Interviewer: The target is a thioredoxin-like domain-containing protein from Paracoccus thiocyanatus.

Target sequence: MYKFCRQSFRLKQLSGPWFAALLVLLAGSWGAAAAELRLLMFEQPGCIYCARWDAEIAPQYPLTDEGKAAPLRRLQFRDPVPPELELDRPVTFTPTFVLLDGNVEAGRLEGYPGEDFFWPLLARLIAGTETAH

Starting minibinder: DSDEAIERFREFIENLAEMAREHGLPPDEQIYMLETNLEQFLELVDEEDREKVIEAGREEFERWAAQMIYEAQQ

Co-folded model of the target and the binder:
Amino acid sequence: MYKFCRQSFRLKQLSGPWFAALLVLLAGSWGAAAAELRLLMFEQPGCIYCARWDAEIAPQYPLTDEGKAAPLRRLQFRDPVPPELELDRPVTFTPTFVLLDGNVEAGRLEGYPGEDFFWPLLARLIAGTETAH
Amino acid sequence: DSDEAIERFREFIENLAEMAREHGLPPDEQIYMLETNLEQFLELVDEEDREKVIEAGREEFERWAAQMIYEAQQ
């Protein structure tokens, strides 16, 4: 809702060839801001399903399109959440994966449902950032 | 198609249920987590199969959720 109003104001000032150049700049700025996706993984020692994710996903994660789009950041479940992060709700479960768009939660996966389900679910969350934010 | 999607749905529920049992979450948080993950799973299912998947899984999910609440009250 808020993005509609702001985009409308910006489009009003575009005309002729400058409009094409401005769209390129907006896409670049858009990409810079929206490209700062990050996947938080809340983990703790002794977490069986964290260990399974580390065995099945972690070695290939940075090599995938998803991992390049949303680089991994690990957080300890017991540590205070960095105060700049805006999560939709507290994390109460490990592993919990939170997709950040900047400092704002764009979605999460609570738990690790297995390799076959993790990838399409994550891709879904990443794709959602293009329509919601 | 729909049979395969129903089988993968049951597998998904079973994996999440096993994980939730190991973590000892309060029942309402476990139910919330499962509902959120199920909504996301259904987005992976072809639109034509979703209604069958929901129907086939509803009874199983509700039974599992009720059992979780009952066990937490013991």

Designer: All structures and outcomes here are predictions, with no measured affinity behind them.

Interviewer: The first trial puts p.Glu11Asp and p.Phe12Leu in the binder's first helix. What happens?

Designer: It ranks level with the start, which remains the baseline. Neither design has a reliable placement on the target, so contacts can't tell us what these smaller side chains do.

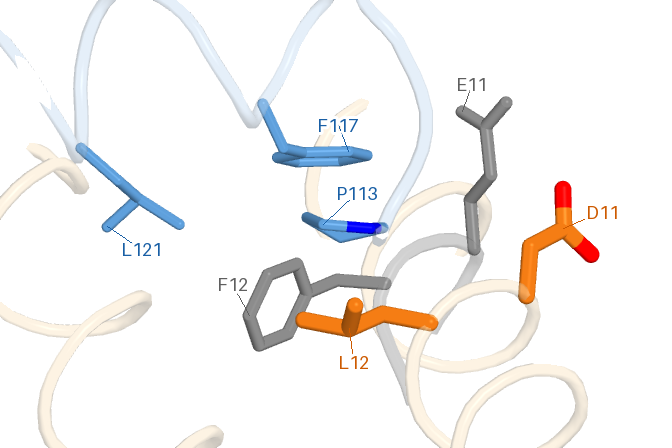
Binder mutations p.Phe12Leu and p.Glu11Asp near target Pro113, Phe117 and Leu121, with old side chains gray, new ones orange and target residues blue. These views use one predicted model apiece and draw its polar contacts as dashes; the discussion ignores those that don't recur across predictions.

Interviewer: What about p.Met19Gln, in the same helix?

Designer: That ranks better and becomes the baseline. The binder now has a credible pose, with Gln19 against target Tyr49, Gly111 and Tyr112, hydrogen-bonding to the Tyr112 backbone. Glutamine's amide can donate a hydrogen bond where methionine's side chain cannot, which may anchor the helix.

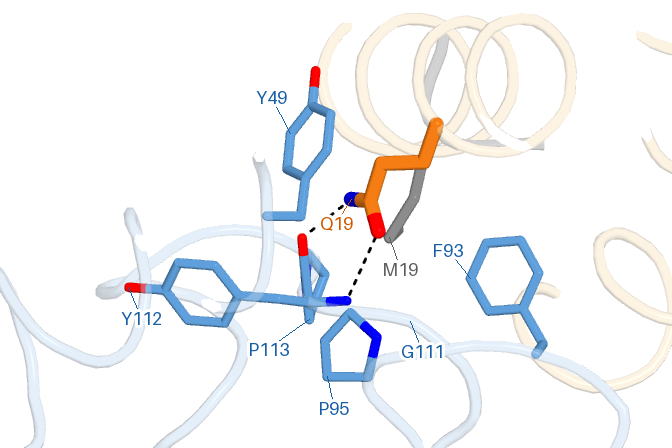
Mutation p.Met19Gln beside target Tyr49, Gly111 and Tyr112.

Interviewer: And p.Thr36Ile with p.Glu43Gln, in the second helix?

Designer: The pair is expected to hurt. Position 36 stays at the fringe, near target Glu110. Gln43 still contacts target Arg124 but, being neutral, loses glutamate's salt bridge, a plausible cost.

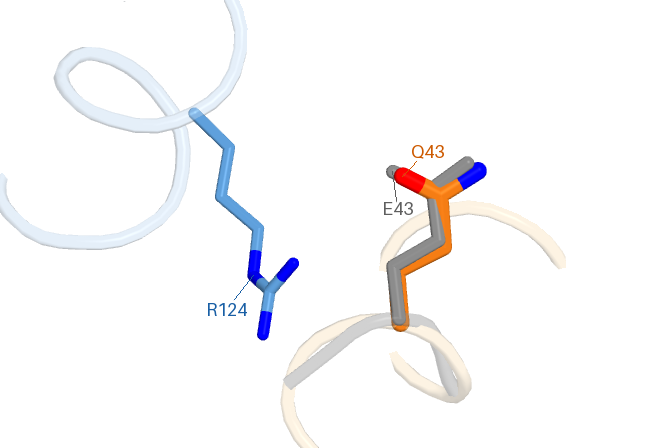
Mutation p.Glu43Gln beside target Arg124.

Interviewer: How do p.Arg8Leu, p.Met33Glu and p.Gln40Leu fare across the two helices?

Designer: Far worse, with no dependable pose left. In the baseline, Arg8 lies against target Phe117, Met33 against target Phe93, and Gln40 hydrogen-bonds to the target's Arg108 backbone. Leucine's side chain can't make that bond, and glutamate brings charge to an aromatic patch, but the blame can't be divided.

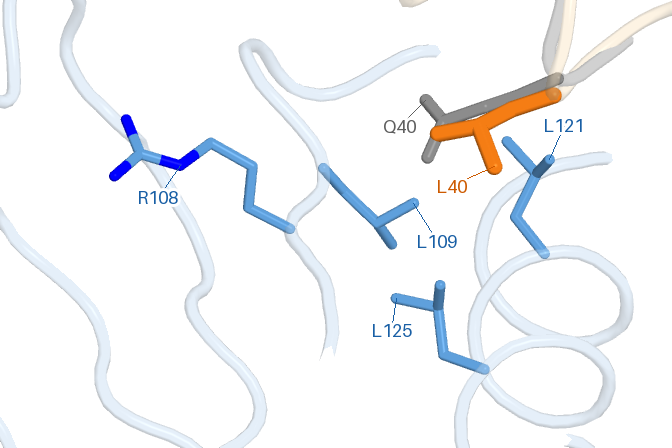
Mutation p.Gln40Leu near target Arg108, Leu109 and Leu121.

Interviewer: Next come p.Glu11Tyr, p.His23Tyr and p.Leu44Lys.

Designer: These rank far worse, and the placement becomes uncertain. Glu11 only grazes the target, but His23, in the first helix, meets target Phe93 and hydrogen-bonds to Thr94. Leu44, in the second, rests on target Pro120, Leu121 and Arg124. Tyrosine may be too bulky at 23, and lysine may clash with that greasy, positively edged patch.

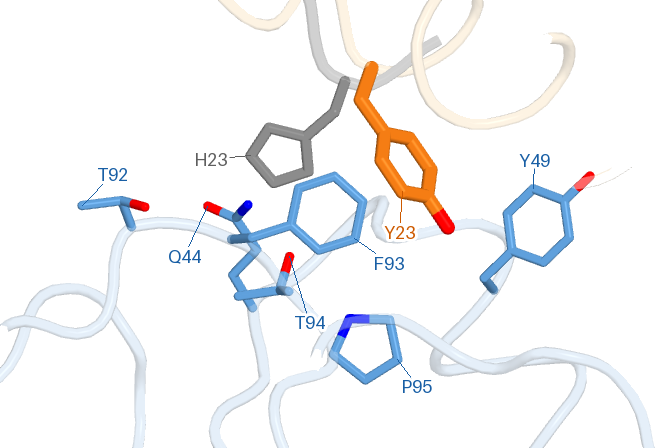
Mutation p.His23Tyr, laid onto the earlier design's pose, near target Phe93 and Thr94.

Interviewer: What if p.Glu43Tyr accompanies p.Leu44Val?

Designer: The design ranks worse. Tyr43 keeps touching target Arg124 but gives up the salt bridge and a backbone hydrogen bond, while the shorter Val44 no longer reaches that arginine. Binder His23 also loses its bond to the target's Thr94 backbone.

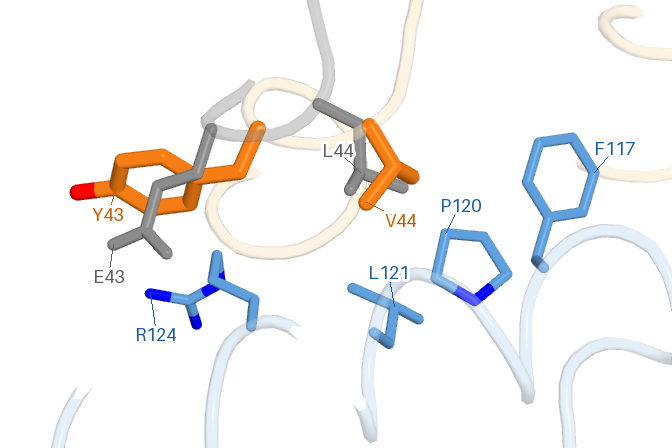
Mutations p.Leu44Val and p.Glu43Tyr near target Pro120, Leu121 and Arg124.

Interviewer: Take p.His23Asp, p.Phe41Leu and p.Glu43Asp together.

Designer: They are expected to hurt. On the second helix, Leu41 still meets target Phe117 and Asp43 keeps the salt bridge, though not the backbone bond. Asp23 loses histidine's hydrogen bonds to target Thr94 and hardly reaches Phe93, so it may be too short.

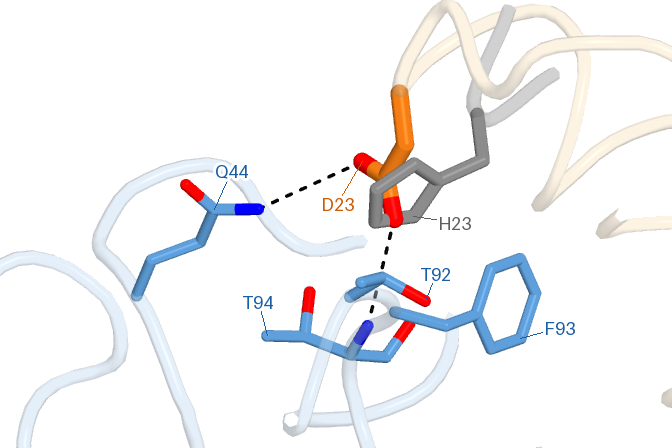
Mutation p.His23Asp near target Phe93 and Thr94.

Interviewer: And p.His23Gln with p.Gln40Asn?

Designer: This ranks far better, and both mutations enter the baseline. Gln23 keeps the contact with target Phe93 and the bond to Thr94's backbone, though not to its side chain. Asn40 still bonds to the target's Arg108 backbone. Binder Glu29 and Met33 gain contacts with target Thr92 and Glu110, respectively, while binder Glu18 loses a bond to target Tyr49 and Gln19 some packing on Tyr112. The helices may sit more comfortably, but neither mutation can take sole credit.

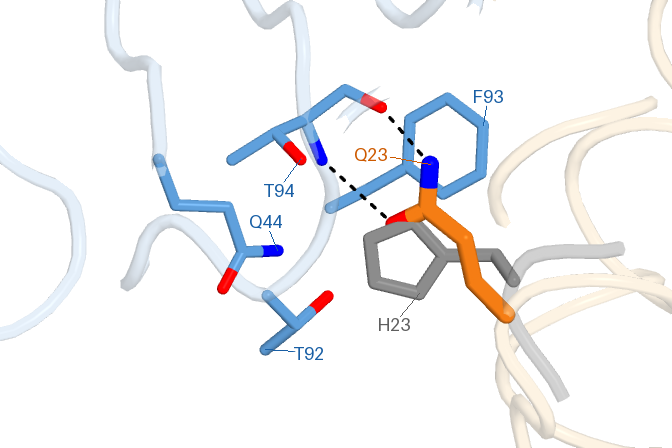
Mutation p.His23Gln near target Phe93 and Thr94.

Interviewer: What do p.Phe12Tyr and p.Ala20Met do in the first helix?

Designer: They rank far worse. Tyr12 covers target Pro113, Phe117 and Leu121 as phenylalanine does, and position 20 still just brushes target Phe93. The contacts don't explain the drop; a buried hydroxyl or crowding by methionine might.

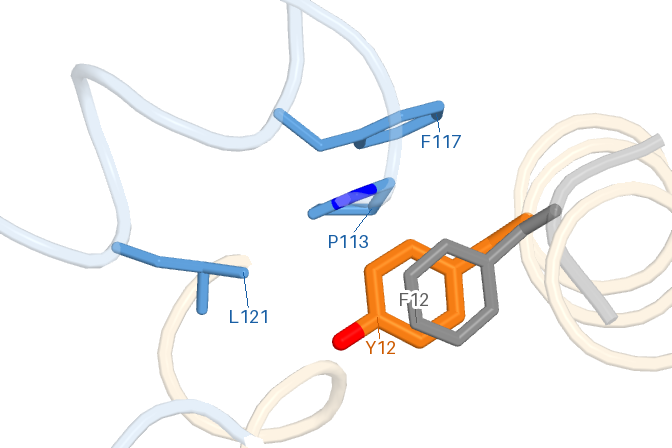
Mutation p.Phe12Tyr against target Pro113, Phe117 and Leu121.

Interviewer: How about p.Leu25Arg, in the connecting loop, with p.Phe41Met?

Designer: That combination is expected to hurt. Position 25 keeps its contact with target Phe93, and 41 with Phe117, but binder Gln19 slips off Phe93. These more flexible side chains may fit the rings less snugly.

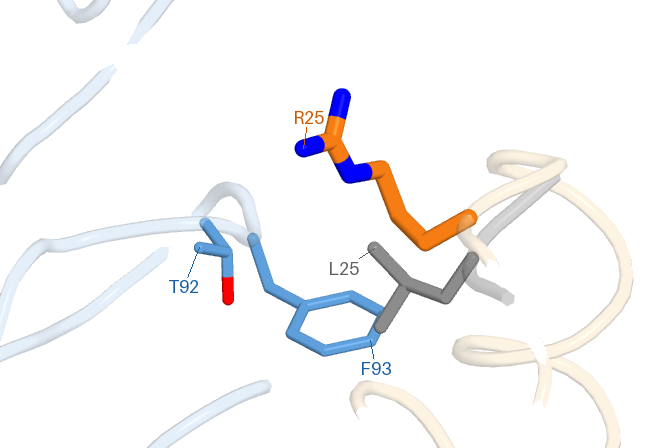
Mutation p.Leu25Arg near target Thr92 and Phe93.

Interviewer: Now p.Leu16Tyr, p.Leu25Val and p.Glu43Ser.

Designer: The result ranks far worse. In the first helix, Tyr16 keeps leucine's contacts with target Gly111 and Pro113 and adds a bond to the Glu110 backbone. Val25 stays on target Phe93, and Ser43 trades the salt bridge for a hydrogen bond. Binder Phe12 loses target Leu121 and Glu29 loses Thr92, suggesting that the larger ring shifts the binder.

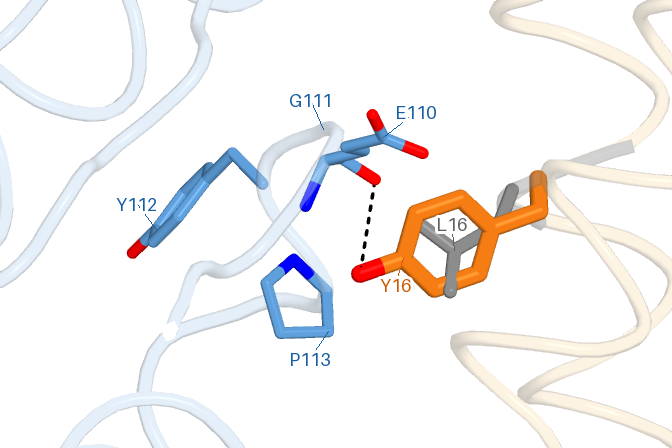
Mutation p.Leu16Tyr near target Glu110, Gly111 and Pro113.

Interviewer: And p.Phe12Ile, p.Leu25Met and p.Phe41Tyr?

Designer: Those rank far worse than the baseline. Met25 and Tyr41 keep their aromatic partners, but Ile12 reaches only target Phe117, losing Pro113 and Leu121. Isoleucine probably underfills the space that phenylalanine spans.

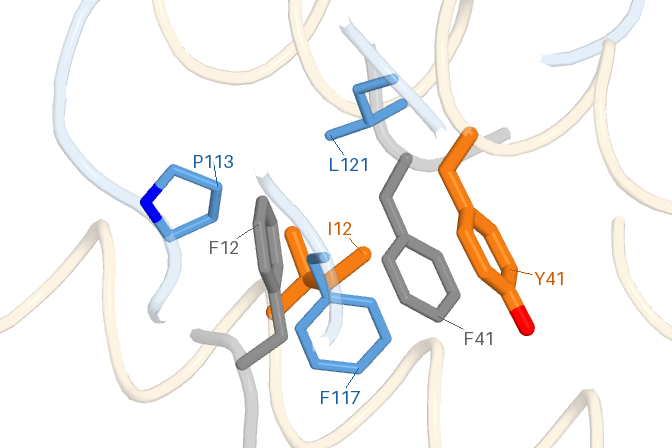
Mutations p.Phe12Ile and p.Phe41Tyr near target Pro113, Phe117 and Leu121.

Interviewer: What comes of p.Glu11Ile, p.Glu29Tyr and p.Tyr32Gln?

Designer: The ranking hardly moves, so the baseline stays. Ile11 drifts from target Phe117. Early in the second helix, Tyr29 lets go of target Thr92, and Gln32 touches target Arg89 without tyrosine's hydrogen bond. These contacts appear dispensable.

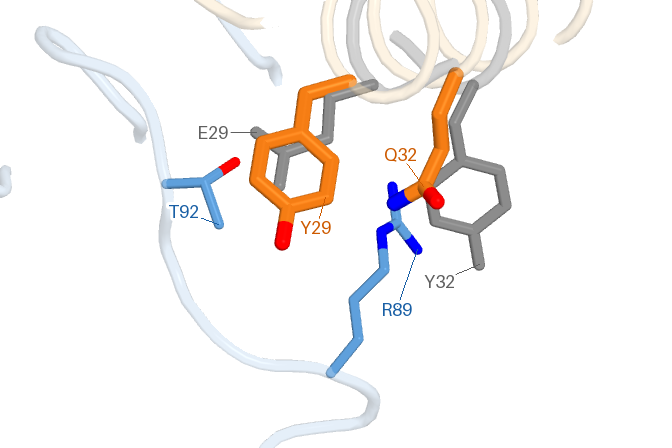
Mutations p.Tyr32Gln and p.Glu29Tyr near target Arg89 and Thr92.

Interviewer: What does p.Asn15Arg do alone, in the first helix?

Designer: It ranks about the same and isn't kept. Asparagine only skims the target, whereas arginine lies on target Pro113 and Phe117, bonds to the Pro113 backbone and forms a salt bridge with Asp116. Binder Arg8 pairs with Asp116 too. The cost of immobilizing and desolvating long, charged side chains may cancel the gains.

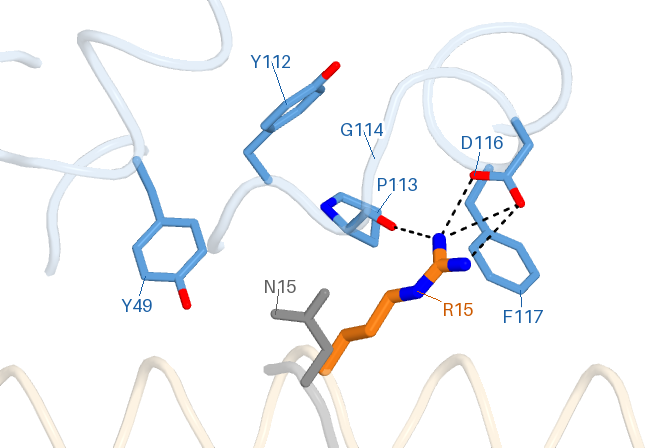
Mutation p.Asn15Arg near target Pro113, Asp116 and Phe117.

Interviewer: And p.Asn15Arg with p.Leu44Ile?

Designer: Again it ranks level, and the baseline stands. Arg15 makes the same contacts, Ile44 keeps leucine's partners, and binder Asn40 adds a contact with target Leu109. Position 44 seems to tolerate a similarly sized hydrophobic residue.

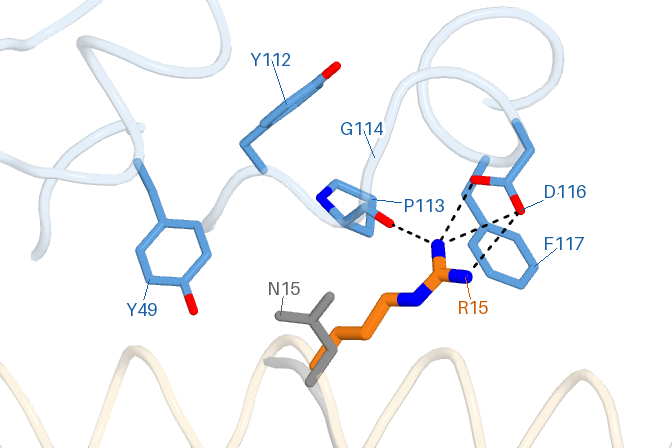
Mutation p.Asn15Arg beside target Pro113, Asp116 and Phe117.

Interviewer: How about p.Leu25Ala, p.Tyr32Phe and p.Asn37His?

Designer: Together they are expected to hurt. Ala25 offers target Phe93 less surface, and Phe32 lacks the hydroxyl to bond with target Arg89. In the second helix, His37 keeps asparagine's bond to the target's Glu110 backbone, but nearby Asn40 loses its bond to target Arg108, perhaps displaced by the ring. Binder Gln19 also leaves Phe93.

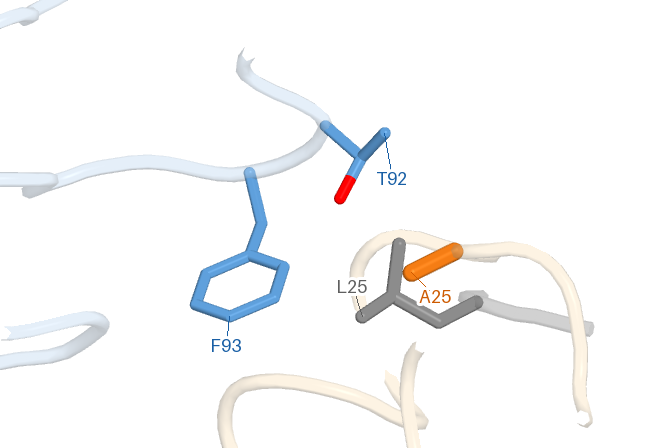
Mutation p.Leu25Ala near target Thr92 and Phe93.

Interviewer: What about p.Pro26Ser, in the loop?

Designer: The rank is essentially unchanged, and proline stays. Neither residue makes lasting contact with the target, and the loop apparently tolerates the extra flexibility.

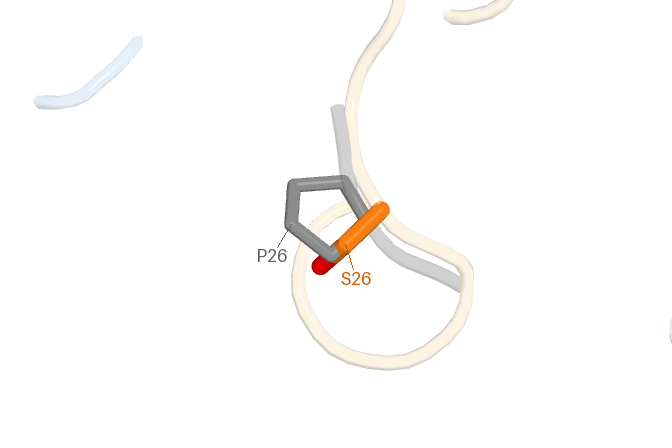
Mutation p.Pro26Ser, with no target residue close enough to draw.

Interviewer: Consider p.Gln19Trp, p.Gln23Val and p.Met33Tyr.

Designer: They rank far worse, and no trustworthy pose remains. The amides that bond to the target backbone at Tyr112 and Thr94 are gone, and a bulky ring replaces the methionine against target Phe93 and Glu110. Lost anchors and crowding could both contribute.

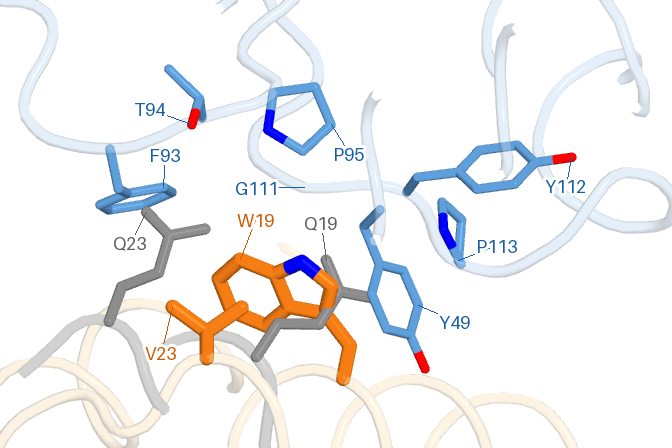
Mutations p.Gln19Trp and p.Gln23Val near target Tyr49, Phe93, Thr94 and Tyr112.

Interviewer: And p.Glu29Asp, p.Met33Ile and p.Thr36Ser, all in the second helix?

Designer: They are expected to help, and all join the baseline. Ile33 keeps methionine's contacts with target Phe93 and Glu110. Asp29 loosens its hold on target Thr92, and Ser36 loses threonine's bond to target Arg89. The contacts don't account for the gain, though a stiffer side chain at 33 might.

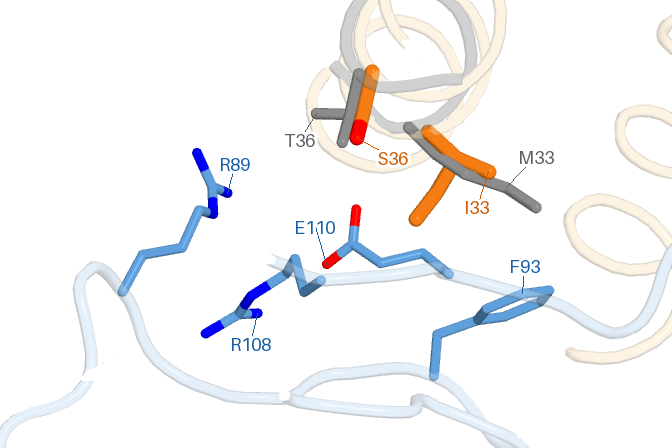
Mutations p.Met33Ile and p.Thr36Ser near target Arg89, Phe93 and Glu110.

Interviewer: Which design is best overall?

Designer: This latest baseline, which ranks far better than the start and has a confidently predicted interface. It carries p.Met19Gln, p.His23Gln, p.Glu29Asp, p.Met33Ile, p.Thr36Ser and p.Gln40Asn.

Final sequence: DSDEAIERFREFIENLAEQAREQGLPPDDQIYILESNLENFLELVDEEDREKVIEAGREEFERWAAQMIYEAQQ

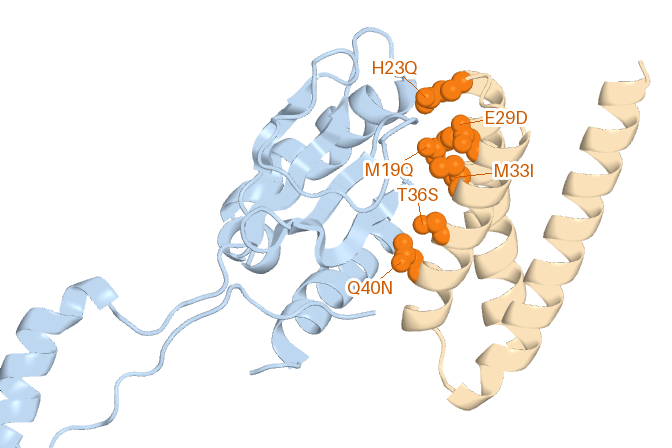
The final complex, with the target pale blue, the binder pale orange and side chains that differ from the start as orange spheres.

Interviewer: So what does this target want from a binder?

Designer: The predictions favor amides that reach its exposed backbone: binder Gln19 to target Tyr112, Gln23 to Thr94, Asn37 to Glu110 and Asn40 to Arg108. Of these, only Gln19 is shown to help by a lone mutation.

They also favor well-fitted hydrophobic side chains. Binder Phe12, Leu16, Phe41 and Leu44 cover the target surface formed by Pro113, Phe117, Pro120 and Leu121, while binder Leu25 and Ile33 meet target Phe93. At the edge, binder Arg8 lies on target Phe117, and an acidic residue at 43 pairs with target Arg124.

The predictions disfavor bulky rings at binder positions 16, 19, 23 and 33, charges in the hydrophobic patches, and replacing Phe12 or Leu25, although that evidence comes from combined mutations. Extra contacts alone, as with binder Arg15, bring no predicted gain.